# Side-chain swaps in a minibinder against a DUF4783 domain-containing protein

A tyrosine lies exposed on the β-sheet of the target, a DUF4783 domain-containing protein, offering both an aromatic ring and a hydroxyl group. Nonpolar side chains lie beside it, and charged ones border the site. The binder is a 66-residue miniprotein that lays two helices across this sheet. All structures and outcomes described here are computed, and none has been measured in an experiment.

Target sequence: MKKYFTSLLVFASLCSFTFATGIDDVLSALKSGNATQVAKYFDKTVDITLPGKSNNYSKSQAEVVLKDFFRINSIRAFNIIHQGENAGSQYCIGNLVTSNGTFRTTIFMKQKGDKQALQELRFETR

Starting binder: NPSSALLRAALKALVTLYFFELFRAPEQESAAEAAGASRYEVERYRRRREMYQRLLDRVVDLLEAQ

Modelled complex:
């Protein structure tokens, strides 16, 4: 009885931490320049905006586009300006510091069932 | 100072408001086109989207300057 009660309390505490993991994982992957890890969260299609172009891509196409973007623009840092949520959807607006300058970056994740899917990723010159 | 904190909180609330208006606008525009809305009605959705983009950019700049 006592050991199960203690385990239940620990589990409840861990569940509290897991509610924000989706966008946090994407932010961590952006900071490390890991396009494959970002792409894990792509929906079946995702809107990607780069300087001078914007398209709706399939998950696999979006991964290729993002890999190429990180190859050209070596990631040095990501600084959050603001992070917010509404109705289970989450977003982050920040500055991606790269070898070719800083891009205003927008990340939008929509709640789909019990998971979050990355819907839009924007990198704009500032 | 307490005034700066209130301003920052208000700016954060505006970012959330404008962000979700902006990211819903393409769905609204596409839905209107599919429903047979006039070119004038579709153009109103585009202008509204442009307005929210400008508002969001301004508020984000203000937050960054804080």
């Amino acid at each position: 009885m006592k050991k199960y009660f203690t385990s239940l309390l620990v589990f409840a505490s861990l569940c509290s931490f897991t509610f924000a993991t989706g966008i946090d994982d994407v932010l961590s992957a952006l900071k490390s320049g890991n396009a494959t890890q970002v792409a894990k969260y792509f929906d079946k299609t995702v809107d990607i905006t780069l300087p001078g172009k914007s398209n709706n891509y399939s998950k696999s196409q979006a991964e290729v586009v993002l890999k190429d973007f990180f190859r050209i623009n070596s990631i040095r840092a990501f600084n959050i300006i603001h992070q917010g949520e509404n109705a289970g959807s989450q977003y982050c607006i920040g500055n991606l510091v790269t070898s070719n300058g800083t891009f205003r970056t927008t990340i939008f994740m929509k709640q789909k069932g019990d998971k979050q899917a990355l819907q839009e990723l924007r990198f704009e010159t500032r | 100072n307490p005034s700066s904190a209130l301003l920052r909180a208000a700016l954060k609330a505006l970012v959330t408001l404008y962000f979700f208006e902006l990211f819903r606008a393409p769905e609204q525009e596409s839905a209107a086109e599919a429903a047979g809305a006039s070119r004038y009605e579709v153009e109103r959705y585009r202008r509204r989207r442009e307005m929210y983009q400008r508002l969001l950019d301004r508020v984000v700049d203000l937050l960054e300057a804080q």

On the binder's first helix, Val15, Phe19 and Phe23 cover a patch that includes target Tyr91, Ile93, Thr106 and Phe108, while binder Thr16 hydrogen-bonds to Tyr91. On the second helix, Val60 and Leu63 rest against target Ile81, and binder Asp61 and Glu64 form salt bridges with target Arg104. Each trial is compared with its parent, the best design up to that point.

## Trial 1: K12Y

Computed binding goes down with K12Y. The tyrosine lies against target His82, as the lysine does, but the backbone hydrogen bond between binder Thr16 and target Tyr91 is lost. The bulky ring gains no new partner and may shift the first helix on the sheet.

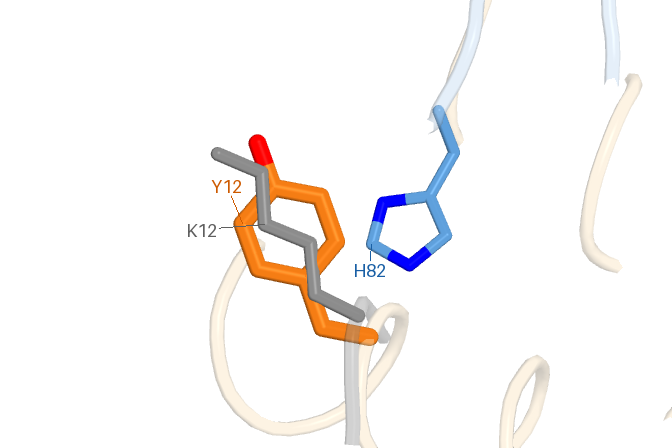
K12Y beside target His82, with the old side chain in gray, the new one in orange and the target in blue. Each close-up shows one of several predicted models, with close polar atoms joined by dashes; some don't hold up in repeat predictions, and the text doesn't count them.

## Trial 2: F23W

F23W leaves computed binding about level, so the parent stays. Binder Phe23 contacts target Thr106, Phe108 and Glu120, whereas the tryptophan contacts Phe108 and Lys110. Elsewhere, binder Glu64 gains a salt bridge to target Arg126. The larger ring seems to exchange neighbours without a net benefit.

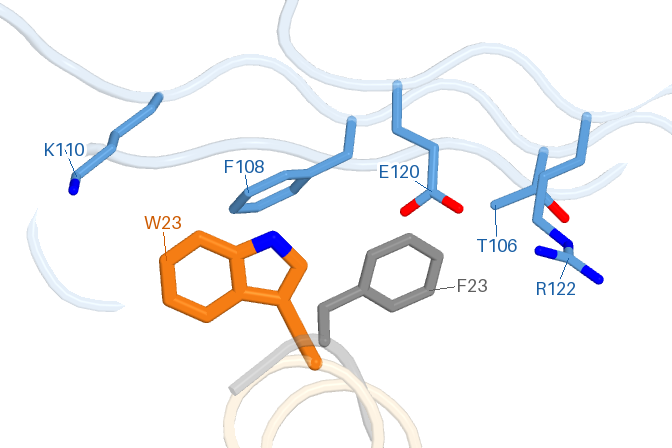
F23W with target Thr106, Phe108, Lys110, Glu120 and Arg122.

## Trial 3: F19L and E27Y

With F19L and E27Y together, computed binding is essentially unchanged, and neither swap is kept. Binder Leu19 retains target Tyr91 but no longer reaches Ile93, Thr106 or Phe108, and binder Tyr27 gives up the salt bridge to target Lys110. Among other shifts, binder Thr16 meets target Asn86 and binder Gln53 hydrogen-bonds to target Arg122. These gains may compensate, but the contacts do not fully explain why the losses are tolerated.

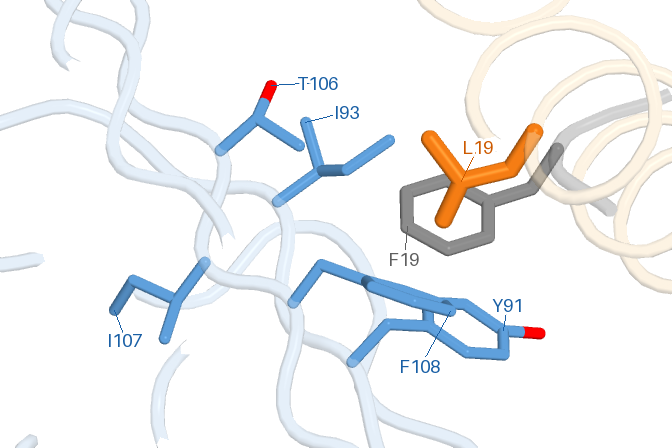
F19L with target Tyr91, Ile93, Thr106, Ile107 and Phe108.

## Trial 4: P26K

Computed binding goes up sharply with P26K, and this variant becomes the parent. Binder Pro26, in the first helix, has no stable contact with the target. The lysine forms a salt bridge with target Glu120, although it also approaches the positive Arg122. Binder Phe23 trades target Glu120 for Lys110, and binder Glu64 replaces Asp61 as the partner of target Arg126. The new charge pair at position 26 probably helps, and so may the removal of a proline, which cannot donate a helical hydrogen bond.

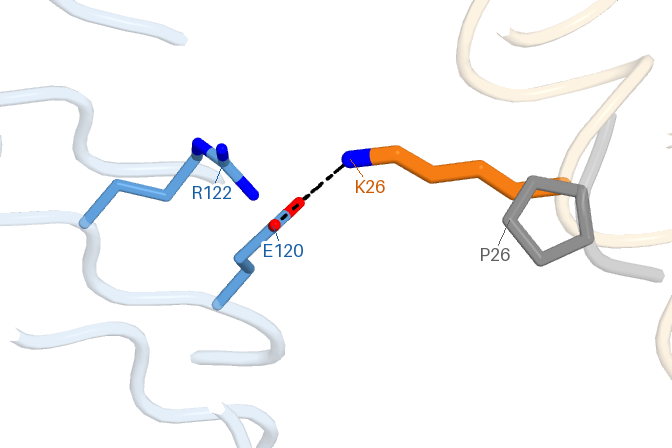
P26K with target Glu120 and Arg122.

## Trial 5: F19H and D61T

When F19H is combined with D61T, computed binding goes down steeply. Binder His19 keeps target Tyr91 and Phe108 but loses Thr106, and it puts a polar ring in a largely nonpolar setting. On the second helix, Thr61 only grazes target Arg104, with which the aspartate forms a salt bridge. Either loss could matter, and this trial cannot separate them.

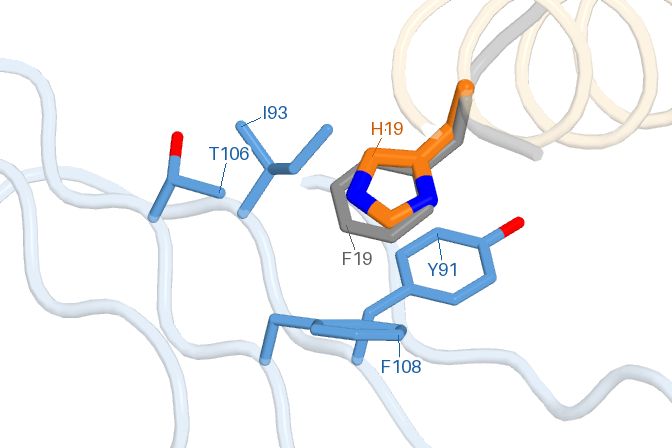
F19H with target Tyr91, Ile93, Thr106 and Phe108.

## Trial 6: K12A and E64T

Computed binding goes down for K12A with E64T. Binder Ala12 scarcely reaches target His82. Binder Thr64 still lies against target Ile81 but lacks the glutamate's hydrogen bond to Asn95 and its salt bridges to Arg104 and Arg126. Binder Asp57 takes up Arg126, apparently without making up for the shortened side chains.

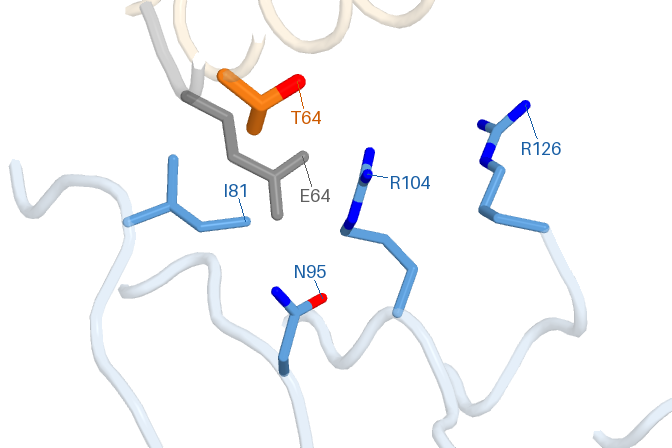
E64T with target Ile81, Asn95, Arg104 and Arg126.

## Trial 7: F20V

With F20V, computed binding goes down. In this parent, binder Phe20 spreads across target Glu85, Asn86, Ser89, Tyr91 and Phe108, while valine reaches only Asn86. Target Tyr91 also loses its contact with binder Val15 and its backbone hydrogen bond with binder Thr16, suggesting a looser fit along this stretch of helix.

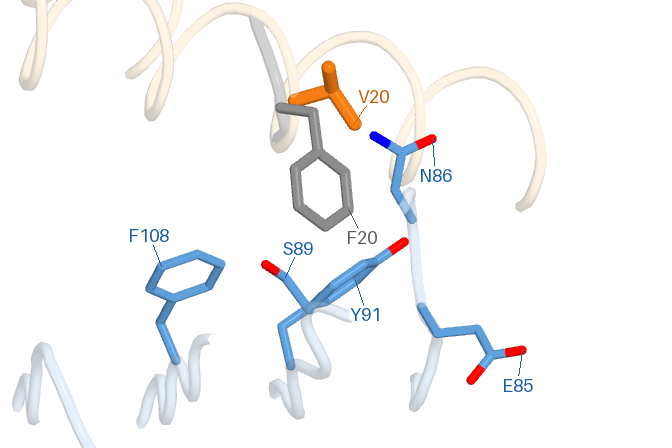
F20V with target Glu85, Asn86, Ser89, Tyr91 and Phe108.

## Trial 8: F20Y

F20Y adds only a hydroxyl, yet computed binding goes down. Like valine, the tyrosine keeps just target Asn86, and the backbone hydrogen bond between binder Thr16 and target Tyr91 disappears. Binder Lys26 gains a salt bridge to target Asp47 and moves clear of Arg122, which does not rescue the design. The hydroxyl may prevent the ring from settling where phenylalanine sits.

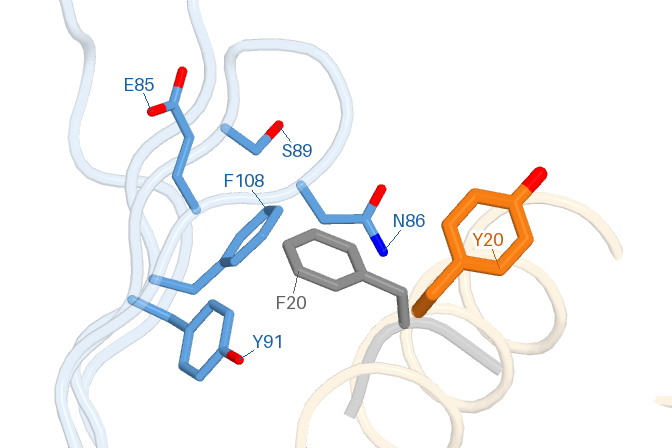
F20Y with target Glu85, Asn86, Ser89, Tyr91 and Phe108.

## Trial 9: F23R and K26H

Computed binding holds roughly steady under F23R and K26H, and the parent is retained. Binder Arg23 keeps target Phe108, leaves Lys110, and adds a hydrogen bond to Gln119 and a salt bridge to Glu120. Binder His26 loses the lysine's bridge to Glu120 and merely brushes target Asp47. The bridge between binder Glu27 and target Lys110 is also lost. In effect, Glu120 changes partners, so gains and losses may cancel.

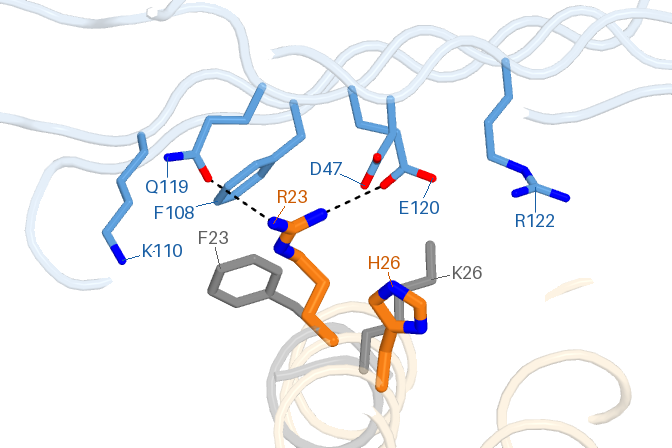
F23R and K26H with target Asp47, Phe108, Lys110, Gln119, Glu120 and Arg122.

## Trial 10: V15A and F23R

With V15A and F23R, computed binding goes up, and both swaps are carried forward. Binder Ala15 keeps target His82 but loses Tyr91. Binder Arg23 again engages target Phe108, Gln119 and Glu120, this time with the binder's Lys26 in place. Arginine plausibly suits this boundary because its hydrocarbon stem can lie on a ring while its charged tip reaches polar groups. On the second helix, Leu56 gains target Ile93, Asp61 regains target Arg126 and Leu63 leaves target Ile81. Neither swap can be credited alone.

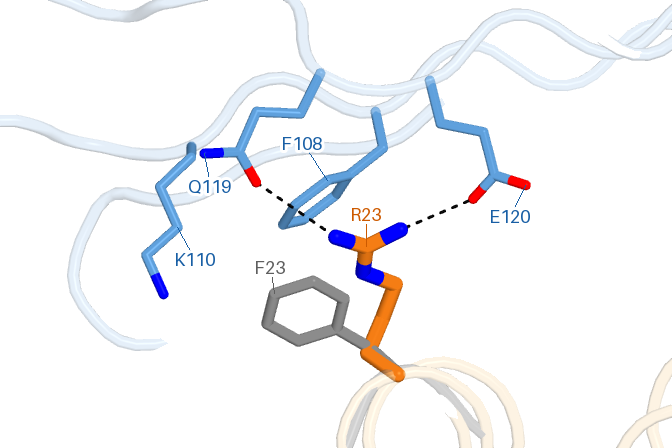
F23R with target Phe108, Lys110, Gln119 and Glu120.

## Trial 11: Q53D

Q53D makes no appreciable difference to computed binding and is not kept. At this second-helix position, glutamine and aspartate alike only skim target Arg122, so the added negative charge yields no salt bridge. Binder Phe20 loses its contact with target Ser89 at no evident cost.

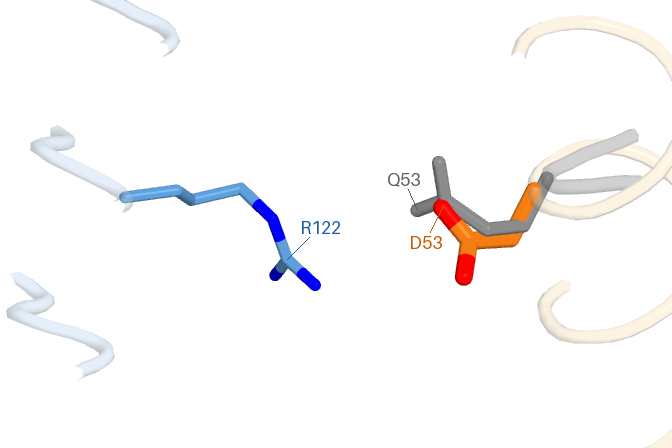
Q53D with target Arg122.

## Trial 12: A15Y and E64H

Computed binding goes down by a wide margin with A15Y and E64H. Binder Tyr15 extends from target His82 onto Tyr91 and Ile93. Binder His64, however, keeps only target Ile81, losing the polar links to Asn95, Arg104 and Arg126. Binder Arg23 also loses target Gln119, and binder Leu56 loses Ile93. A mostly neutral histidine is probably a poor substitute for an acid beside the arginines, although crowding by the tyrosine may contribute.

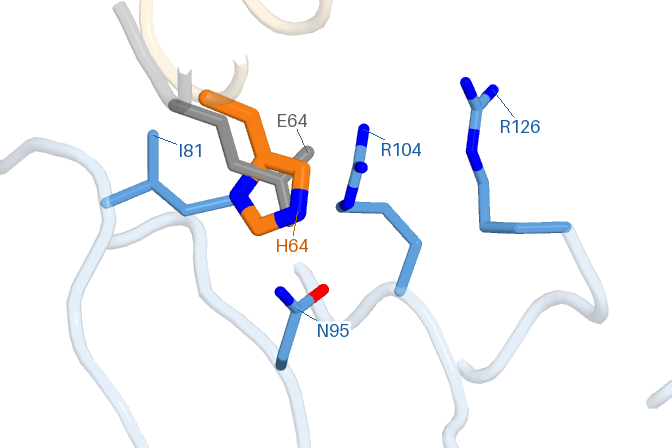
E64H with target Ile81, Asn95, Arg104 and Arg126.

## Trial 13: A15V and R23K

For A15V with R23K, computed binding goes down. Binder Val15 recovers target Tyr91, while binder Lys23 keeps target Phe108 and the Glu120 salt bridge but loses the hydrogen bond to Gln119. Binder Phe20 and Leu56 lose target Ser89 and Ile93, respectively. Arginine's broader tip may serve better than a simple charge, or a small residue at position 15 may let the helices seat more closely.

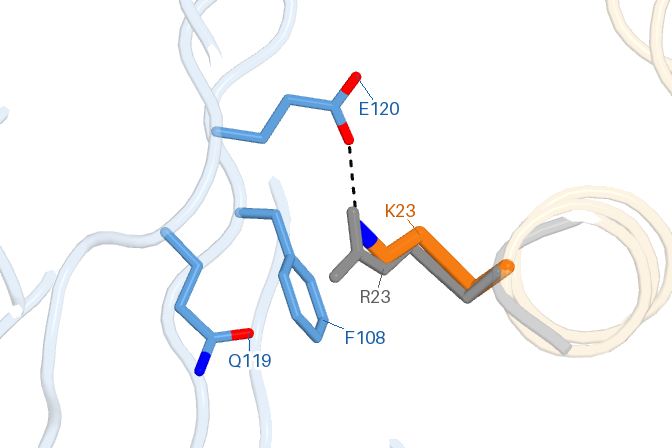
R23K with target Phe108, Gln119 and Glu120.

## Trial 14: L22R

Computed binding goes up with L22R, giving a new parent. Binder Leu22 has no lasting contact with the target, whereas the arginine forms a salt bridge with target Glu120, despite lying near Arg122. Binder Lys26 still touches Glu120 but moves its salt bridge to target Asp47, away from Arg122. Pairing both target acids appears to outweigh the remaining repulsion and the loss of the bridge between binder Asp61 and target Arg126.

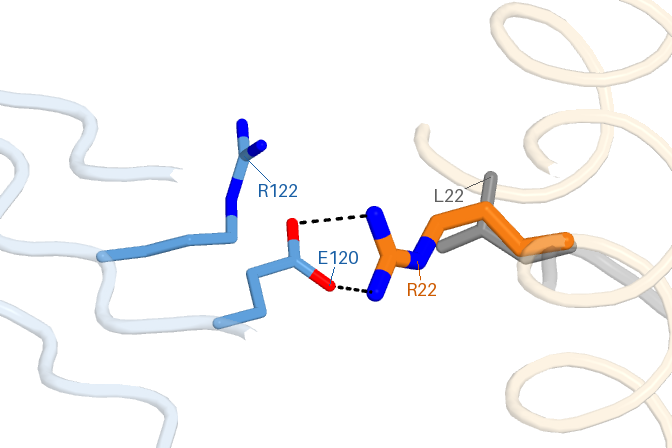
L22R with target Glu120 and Arg122.

## Trial 15: E27D

After E27D, computed binding stays about the same, and the parent keeps its glutamate. The shorter aspartate hardly reaches target Lys110, and the salt bridge is lost. That bridge probably contributes little, as is common for charge pairs exposed to water.

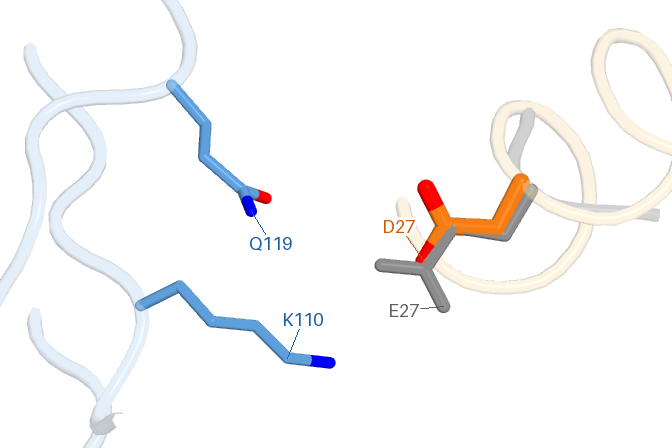
E27D with target Lys110 and Gln119.

## Trial 16: F19H and K26H

Computed binding goes down when F19H accompanies K26H. Binder His19 again keeps target Tyr91 and Phe108 and loses Thr106. Binder His26 makes a hydrogen bond to target Asp47 in place of the salt bridge and no longer touches Glu120. A new backbone hydrogen bond between binder Ala15 and target Tyr91 does not offset these changes. Poorer nonpolar contact and the missing charge are both plausible causes.

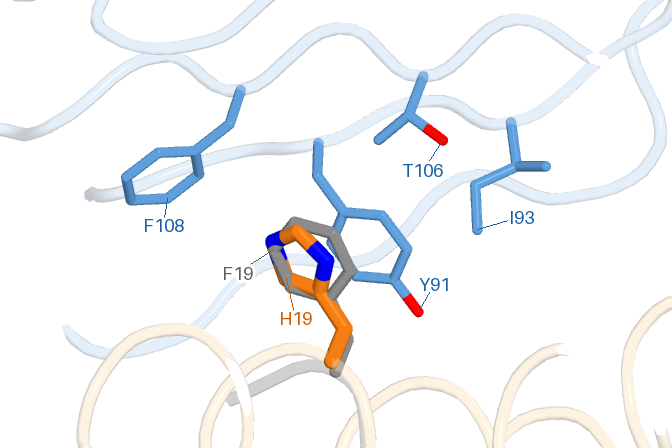
F19H with target Tyr91, Ile93, Thr106 and Phe108.

## Trial 17: F20V

On the present parent, F20V leaves computed binding nearly unchanged and is not adopted. As in trial 7, valine keeps only target Asn86, and the backbone hydrogen bond between binder Thr16 and target Tyr91 is lost. Here, though, binder Phe19 gains target Ile93, which may compensate. The cost of this swap seems to depend on the surrounding sequence.

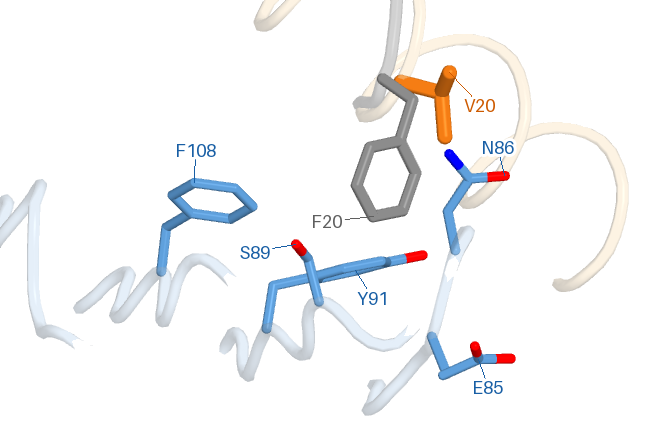
F20V with target Glu85, Asn86, Ser89, Tyr91 and Phe108.

## The design with V15A, L22R, F23R and P26K

The best design overall is the variant from trial 14. Its computed binding is far above that of the starting binder, and its interface is predicted with confidence.

Final binder: NPSSALLRAALKALATLYFFERRRAKEQESAAEAAGASRYEVERYRRRREMYQRLLDRVVDLLEAQ

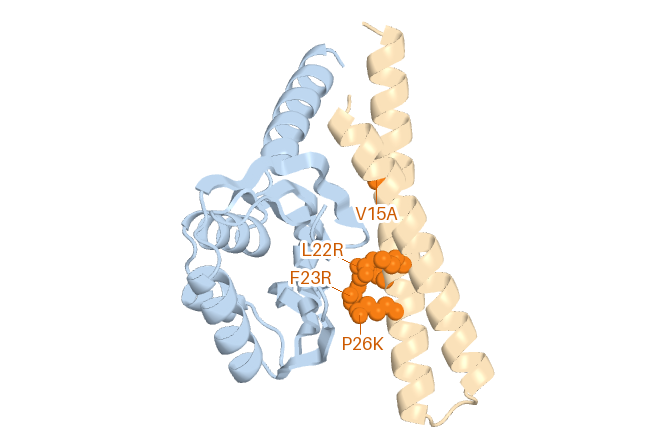
The whole final complex, with the target in pale blue, the binder in pale orange and the side chains that differ from the start as orange spheres.

## What the predictions favor

The predictions favor a binder with a nonpolar centre and oppositely charged flanks. At the centre, binder Phe19 and Phe20 cover target Tyr91 and Phe108, binder Thr16 hydrogen-bonds to Tyr91, and binder Leu56 and Val60 cover target Ile93. Smaller nonpolar residues at 19 or 20 are tolerated in some backgrounds, and alanine suffices at 15.

On one flank, the clearest gains come from long, positive side chains, with binder Arg22 facing target Glu120 and binder Lys26 facing target Asp47. Binder Arg23 fits beside them, spanning target Phe108, Gln119 and Glu120, although it is never tested alone. On the other flank, the binder's acidic Asp61 and Glu64 meet target Arg104, and Glu64 also reaches Asn95 and Arg126. Positions 27 and 53 appear less sensitive to the swaps tried.

The predictions argue against proline at binder position 26 and tyrosine at 12 or 20. They also disfavor histidine at 19 and removal of the acids at 61 or 64, though that evidence comes only from paired swaps.